# A nanobody against a plant CENP-V/GFA domain

A glutamate on a β-strand marked this site on a CENP-V/GFA domain-containing protein from Euphyllophyta, with glutamines and leucines nearby. All structures and binding effects here are model predictions, and experiments might show otherwise.

Target, possibly one domain of the protein: MESELVLHNGGCHCKKVRWQVQAPTSVVAWKCNCSNCSMRGTIHFVVPRQRFELLGDSEEFITTYTFGTHTAKHTFCKVCGITYTQRSNPDGIAVTLACLDPGTLSHVEIRNFDGKNWE

Starting nanobody: EVQLLESGGGLVQAGDSLRLSCAASGRTSSVTITGWFRQAPGKEREFVAAILKRGSMTYYADSVKGRFTISRDNAKNTVYLQMNSLKPEDTAIYYCAADTTFGGRMSELEKKVSYWGQGTQVTVSS

This is the structural model for those sequences.
């Protein structure tokens, strides 16, 4: 049974980067063990690109880091450092779980992702 | 403040099409969701469709999916509702609505919307 998509708002700590996401109220979130994700301590869930949109002038405050195969674009606010990732394998947006505004998620199942073999 | 002005309502026959417009003015940059509700005589107001700020993410009530299309022209600060294959059951006052902070299920939107238009009448004769 497919879950209803709801509107989630979120962004970085200083609020210079804001975004909207369509996703269910229950998500599977991933803890990636690659060297970058381990250092950032992030847990994320992935949405299709068409279900994620930046708002306002957010692009002005985004910087992007890539390494290794350059298939993941680790984006973050250049002021406060809070991040999301543009992925190309699998294609989509990795939304940092902790950056969602409260009140729209009801359940999160956290799973481990073996990202270090893709560095 | 945000002000919403609906237009495009009228009397049509079953099977016809209409396009409603909702023109926004004021602090429109703060609006993150715009939608349409409708209220038929003797019934509670019901959700019809909504569109998010950038225009690529939309929501529809089951009763209108496949017949109605919501879209926006951000240069004109205007949201459109294209209503095709109209039925007598679509007869209602249609209200434009907008909000600046809403998140959650569309079933909760009506109670949390900050800005409403005055409504435009759509009448579909059989």
């Amino acid at each position: 049974m497919e879950s209803e998509l709801v509107l989630h708002n979120g962004g970085c700590h200083c609020k210079k980067v804001r975004w909207q996401v369509q996703a269910p109220t229950s998500v599977v979130a991933w803890k990636c063990n690659c060297s970058n994700c381990s250092m950032r301590g992030t847990i994320h869930f992935v949405v299709p690109r068409q279900r994620f949109e930046l708002l306002g002038d957010s692009e002005e405050f985004i910087t992007t880091y890539t390494f290794g195969t350059h298939t993941a674009k680790h984006t973050f606010c250049k002021v406060c450092g809070i991040t999301y990732t543009q992925r190309s394998n699998p294609d989509g947006i990795a939304v940092t779980l902790a950056c969602l505004d409260p009140g729209t998620l009801s359940h999160v199942e956290i799973r481990n992702f073996d990202g270090k073999n893709w560095e | 403040e945000v002000q919403l002005l609906e237009s495009g309502g009228g009397l049509v026959q079953a099977g016809d099409s209409l396009r409603l417009s909702c023109a926004a003015s004021g602090r429109t940059s703060s609006v993150t969701i715009t939608g349409w509700f409708r209220q038929a005589p003797g019934k509670e107001r019901e959700f019809v469709a909504a569109i998010l700020k950038r225009g690529s993410m939309t929501y529809y009530a089951d009763s209108v999916k496949g017949r109605f299309t919501i879209s926006r022209d951000n240069a004109k600060n205007t949201v459109y509702l294209q209503m095709n294959s109209l039925k007598p059951e679509d007869t209602a006052i249609y209200y434009c609505a907008a909000d600046t902070t809403f998140g959650g299920r569309m079933s909760e939107l009506e109670k949390k919307v900050s800005y409403w238009g005055q409504g435009t009448q759509v009448t579909v004769s059989s």

Residues are numbered sequentially along each chain, not by an antibody scheme. The nanobody's CDR2 lay against that glutamate, target Glu53, and against Gln20 and Gln22, while CDR3 ran beside target Glu4 through Asn9. The starting design was the first lead, and each mutant was built on and compared with the current lead.

## 1. G103R + R105N

In CDR3, Gly103 grazed target Leu7, Asn9 and Thr104, while Arg105 formed a salt bridge with target Glu4 and lay against Val6. Predicted affinity decreased sharply, and no reliable binding geometry emerged. Asparagine cannot replace arginine's charge, and a long side chain at 103 may have crowded the interface.

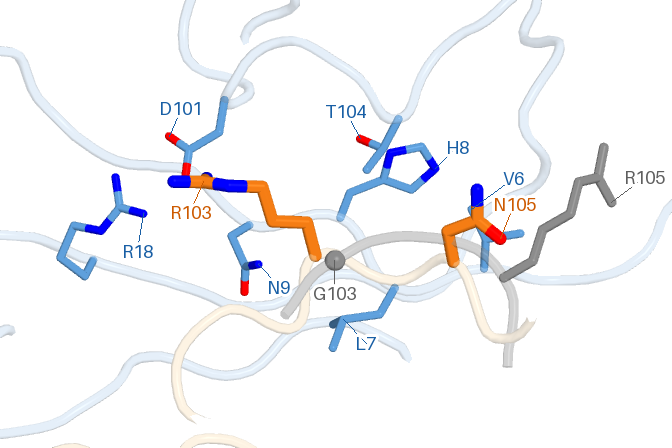
G103R + R105N overlaid on the earlier pose near target Val6, Leu7 and Asn9, with old side chains gray, new ones orange and target residues blue. These views use one predicted model apiece and draw its polar contacts as dashes; the discussion ignores those that don't recur across predictions.

## 2. T32D + R105E

The backbone of CDR1's Thr32 hydrogen-bonded to target Gln20, and Arg105 paired with target Glu4. This mutant was predicted to bind far more weakly and had no dependable pose. A glutamate facing Glu4 could turn attraction into repulsion, though Asp32 may share the blame.

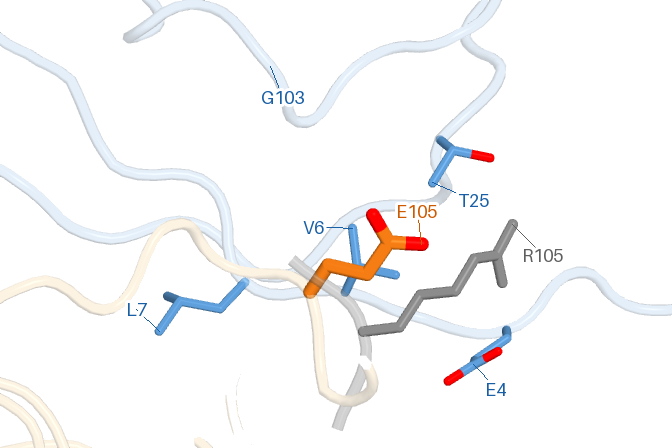
R105E overlaid on the earlier pose, beside target Glu4 and Val6.

## 3. R54M + R105W

CDR2's Arg54 rested on target Glu53 and hydrogen-bonded to the Leu54 backbone, while Arg105 met target Glu4. The modelled interaction got much weaker, leaving the placement uncertain. Both swaps removed positive charge from beside glutamates, which hydrophobic bulk apparently could not make up for.

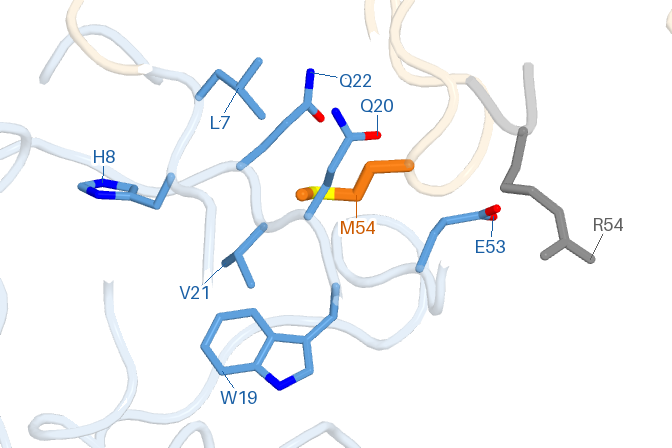
R54M overlaid on the earlier pose, with target Gln20, Gln22 and Glu53.

## 4. M57F + Y59S

In CDR2, Met57 spread across target Gln20, Gln22, Arg51 and Glu53, and Tyr59 hydrogen-bonded to target Gln22 and the Leu7 backbone. The pair was predicted to impair binding severely. No convincing complex formed, perhaps because rigid phenylalanine could not follow the surface as methionine did, or because serine lacked tyrosine's reach.

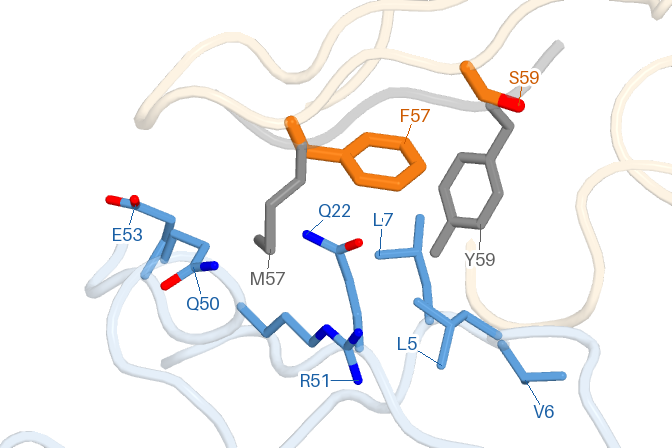
M57F + Y59S among target Leu7, Gln22, Arg51 and Glu53.

## 5. G103N + G104M

Gly103 only skimmed the target, whereas Gly104 made a backbone-to-backbone hydrogen bond with target Leu7. Predicted affinity fell steeply, and the nanobody found no settled position. Glycine allows close approach and unusual backbone angles, either of which this stretch of CDR3 may need.

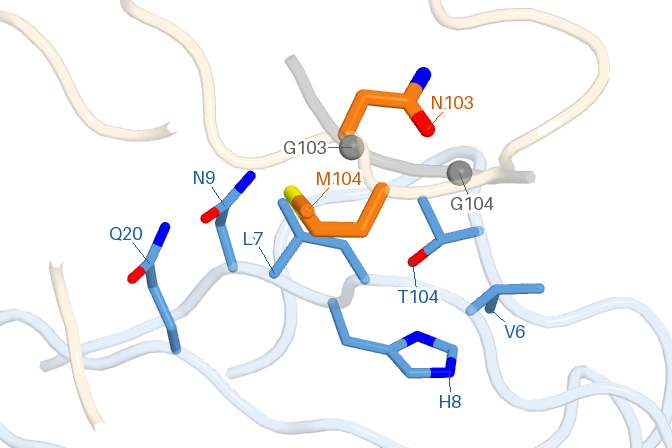
G103N + G104M overlaid on the earlier pose, near target Leu7, His8 and Asn9.

## 6. L52G + T58I

In CDR2, Leu52 leaned on target Leu7 and Gln20, and the Thr58 backbone hydrogen-bonded to target Gln22. The mutant was predicted to bind more tightly and became the current lead.

Ile58 kept the backbone bond, and Gly52 merely brushed target Glu53. The backbones of Lys53 and Arg54 gained hydrogen bonds to that glutamate. Thr32 gave up its backbone bond to target Gln20 and replaced Lys53 against target Leu55, while Tyr59 lost its bond to target Leu7. Removing leucine may have let CDR2 settle around the glutamate, but neither swap was tested alone.

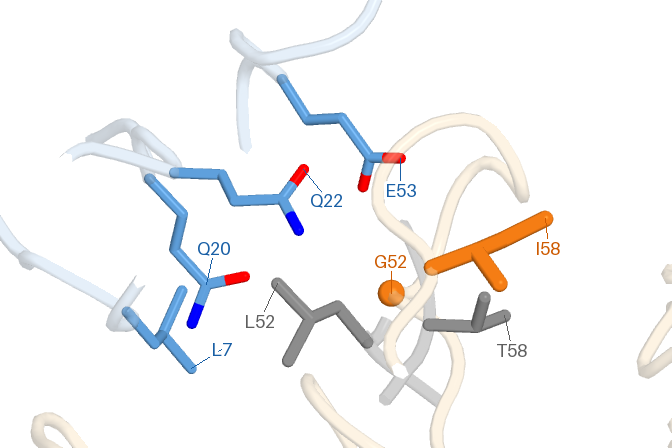
L52G + T58I with target Leu7, Gln20, Gln22 and Glu53.

## 7. G52M + F102W

Gly52 lay just within reach of target Glu53, and the backbone of CDR3's Phe102 hydrogen-bonded to target Asn9. A large decrease in predicted affinity followed, with no trustworthy pose. Methionine may have refilled space that CDR2 needed, or the larger ring may have displaced CDR3.

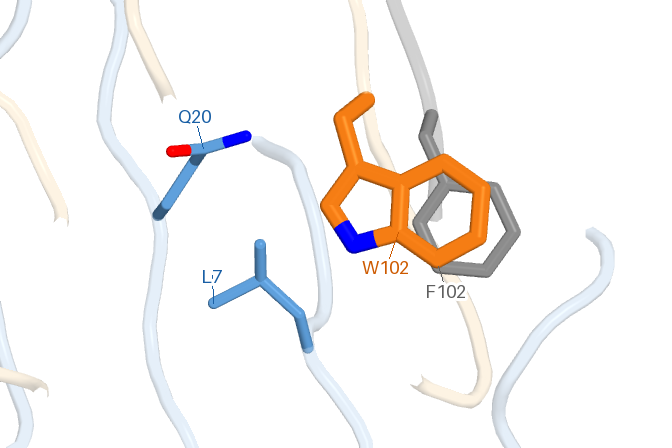
F102W beside target Leu7 and Gln20.

## 8. R54L + T101N

In the current lead, Arg54 contacted target Glu53 and Leu54 and formed a salt bridge with the helical Glu59. CDR3's Thr101 lightly touched target Asn9. The swaps were predicted to impair binding greatly.

Leucine kept the contacts with target Glu53 but lost the others, Asn101 remained marginal, and Met57 gained contact with target Leu7. Losing arginine's charge and hydrogen bonding was the likelier cause.

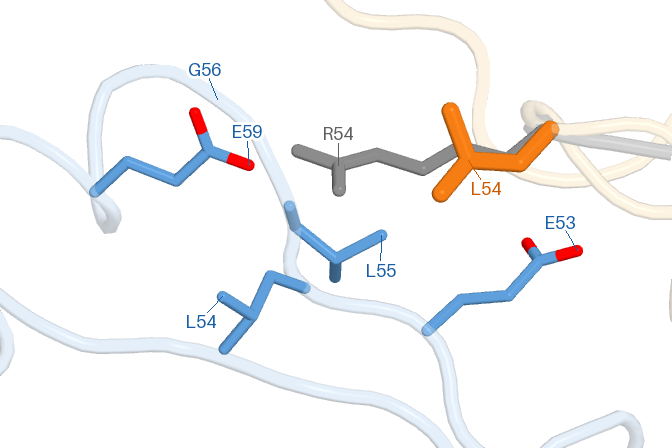
R54L near target Glu53, Leu54 and Glu59.

## 9. R54Y + T101I

These swaps again replaced Arg54, the partner of target Glu59, and Thr101, at the edge of target Asn9. The modelled interaction became far weaker, and no pose was credible. Tyrosine can donate a hydrogen bond but, like methionine and leucine, offers no positive charge. Ile101 may also have contributed.

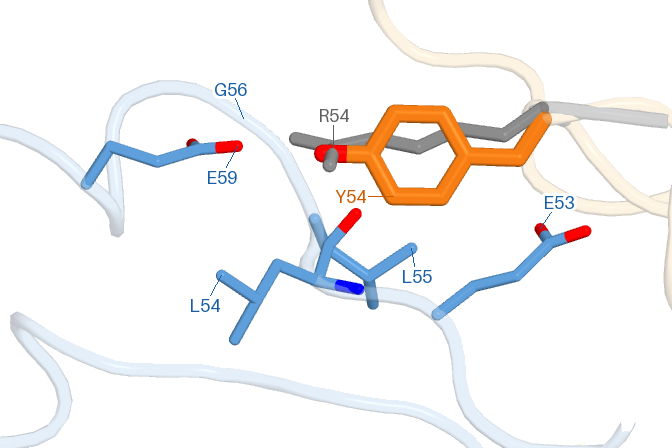
R54Y overlaid on the earlier pose, near target Glu53, Leu54 and Glu59.

## 10. G52S + Y59D

Gly52 sat close to target Glu53, and Tyr59 rested against target Gln22. This mutant was predicted to bind more weakly.

Ser52 gained a hydrogen bond to target Glu53 and Met57 touched target Leu7, but Asp59 made no lasting contact. Ser56 left target Gln50, and the backbone bonds from Met57 and Ile58 to target Glu53 and Gln22 disappeared. As with serine at 59, losing the ring may have loosened this end of CDR2.

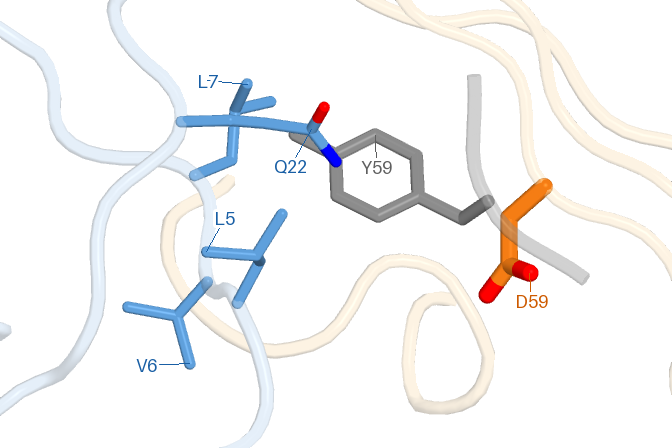
Y59D with target Val6, Leu7 and Gln22.

## 11. G55V + S56G

The backbones of CDR2's Gly55 and Ser56 both hydrogen-bonded to target Glu53, and the serine also bonded through its hydroxyl and contacted target Gln50. Predicted affinity dropped drastically, with no well-defined complex. The hydroxyl was gone, and valine may have strained the turn around the glutamate.

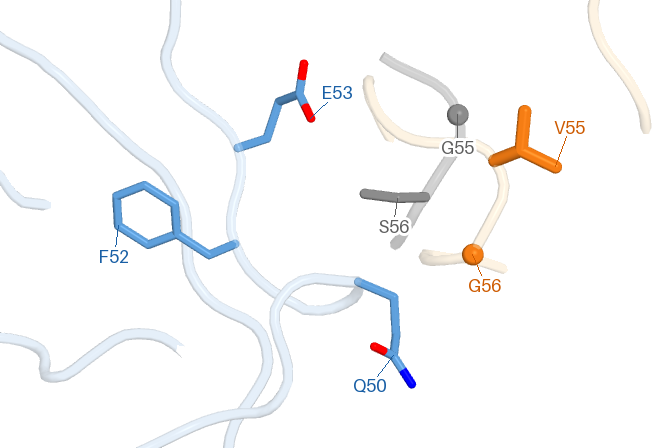
G55V + S56G beside target Gln50, Phe52 and Glu53.

## 12. I33L + M57H

CDR1's Ile33 grazed target Leu7, while Met57 covered target Gln20 through Gln22, Arg51 and Glu53. Binding was predicted to be much weaker, and the pose was unresolved. Like phenylalanine, histidine may be too rigid for this patch, although Leu33 could also have mattered.

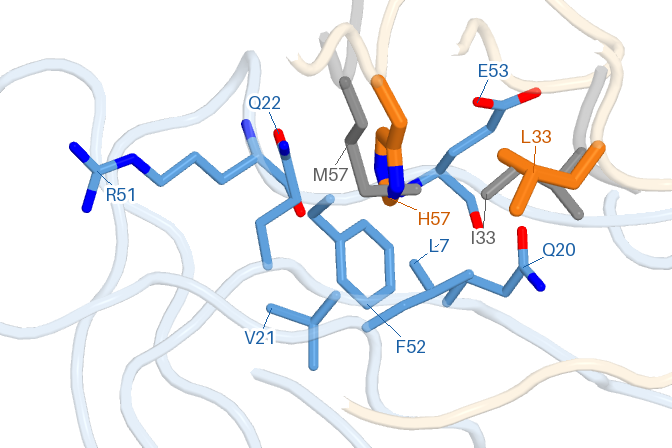
I33L + M57H with target Leu7, Gln20, Gln22 and Arg51.

## 13. V31T + V113A

Neither Val31 in CDR1 nor Val113 in CDR3 touched the target consistently. The swaps were predicted to improve binding, and the mutant became the current lead. The new residues also stayed clear of the target, so contacts do not explain the gain.

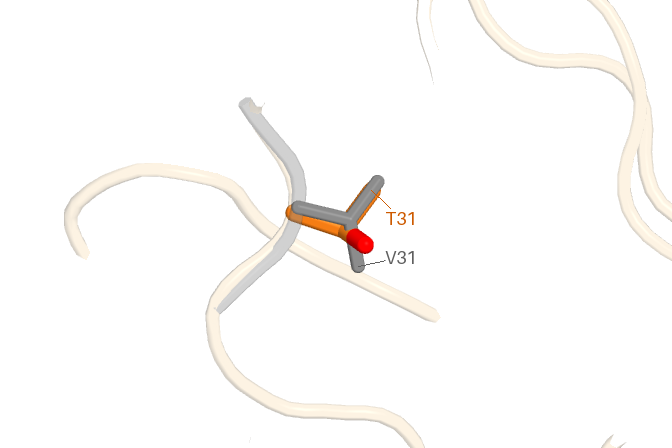
V31T, with no target residue close enough to draw.

## 14. G55Y + I58S

Gly55 and Ile58 made backbone hydrogen bonds to target Glu53 and Gln22, respectively. The modelled interaction weakened substantially.

Ser58 kept its bond, but Tyr55 lay against the glutamate instead of bonding to it. Ser56 lost its hold on target Gln50, and Thr101 its backbone bond to target Asn9. A side chain at 55 may have distorted the turn, though Ser58 cannot be excluded.

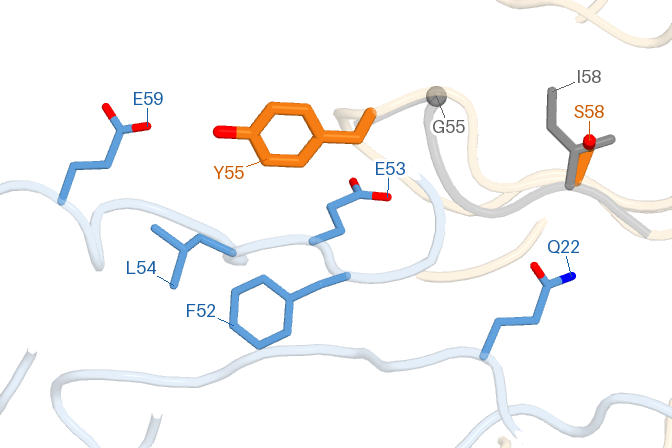
G55Y + I58S near target Gln22, Glu53 and Leu54, with the old binder overlaid on the new pose.

## 15. G55A + G104L

Gly55 bonded through its backbone to target Glu53, as Gly104 did to target Leu7. The mutant was predicted to bind far more weakly and could not be placed with confidence. Every replacement at either position had accompanied a large loss, suggesting a need for glycine, though always alongside another swap.

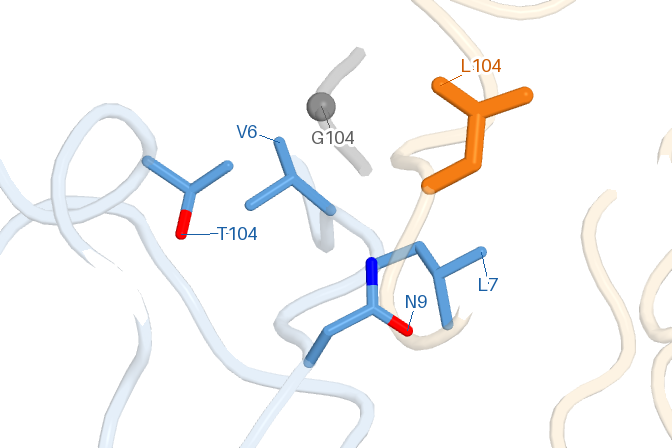
G104L overlaid on the earlier pose, near target Val6, Leu7 and Asn9.

## What this target wants

The best design, mutant 13, carried V31T + L52G + T58I + V113A. It was predicted to bind far more tightly than the start, with moderate confidence in its interface.

Final nanobody: EVQLLESGGGLVQAGDSLRLSCAASGRTSSTTITGWFRQAPGKEREFVAAIGKRGSMIYYADSVKGRFTISRDNAKNTVYLQMNSLKPEDTAIYYCAADTTFGGRMSELEKKASYWGQGTQVTVSS

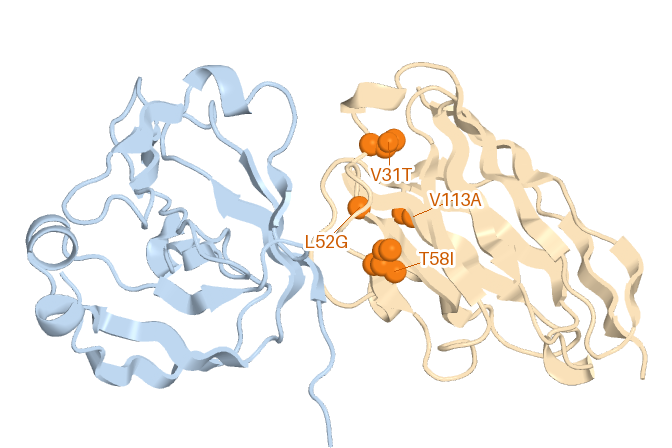
The final complex, with the target pale blue, the nanobody pale orange and side chains differing from the start as orange spheres.

The predictions favor a CDR2 that wraps target Glu53 in backbone hydrogen bonds from Lys53 through Met57, with glycine at 52 and 55 and a serine hydroxyl at 56. Flexible Met57 covers the neighboring strand, Ile58 bonds through its backbone to target Gln22, and Tyr59 supplies a ring against target Val6 and Gln22. In CDR3, they favor glycine at 103 and 104, with backbone bonds from Thr101 and Phe102 to target Asn9 and from Gly104 to target Leu7. Arg54 and Arg105 provide positive charge for target Glu59 and Glu4.

Because swaps came in pairs, these preferences remain inferences. The models argue against removing either arginine's charge, adding bulk at the glycines, putting a ring at 57 or taking the ring from 59.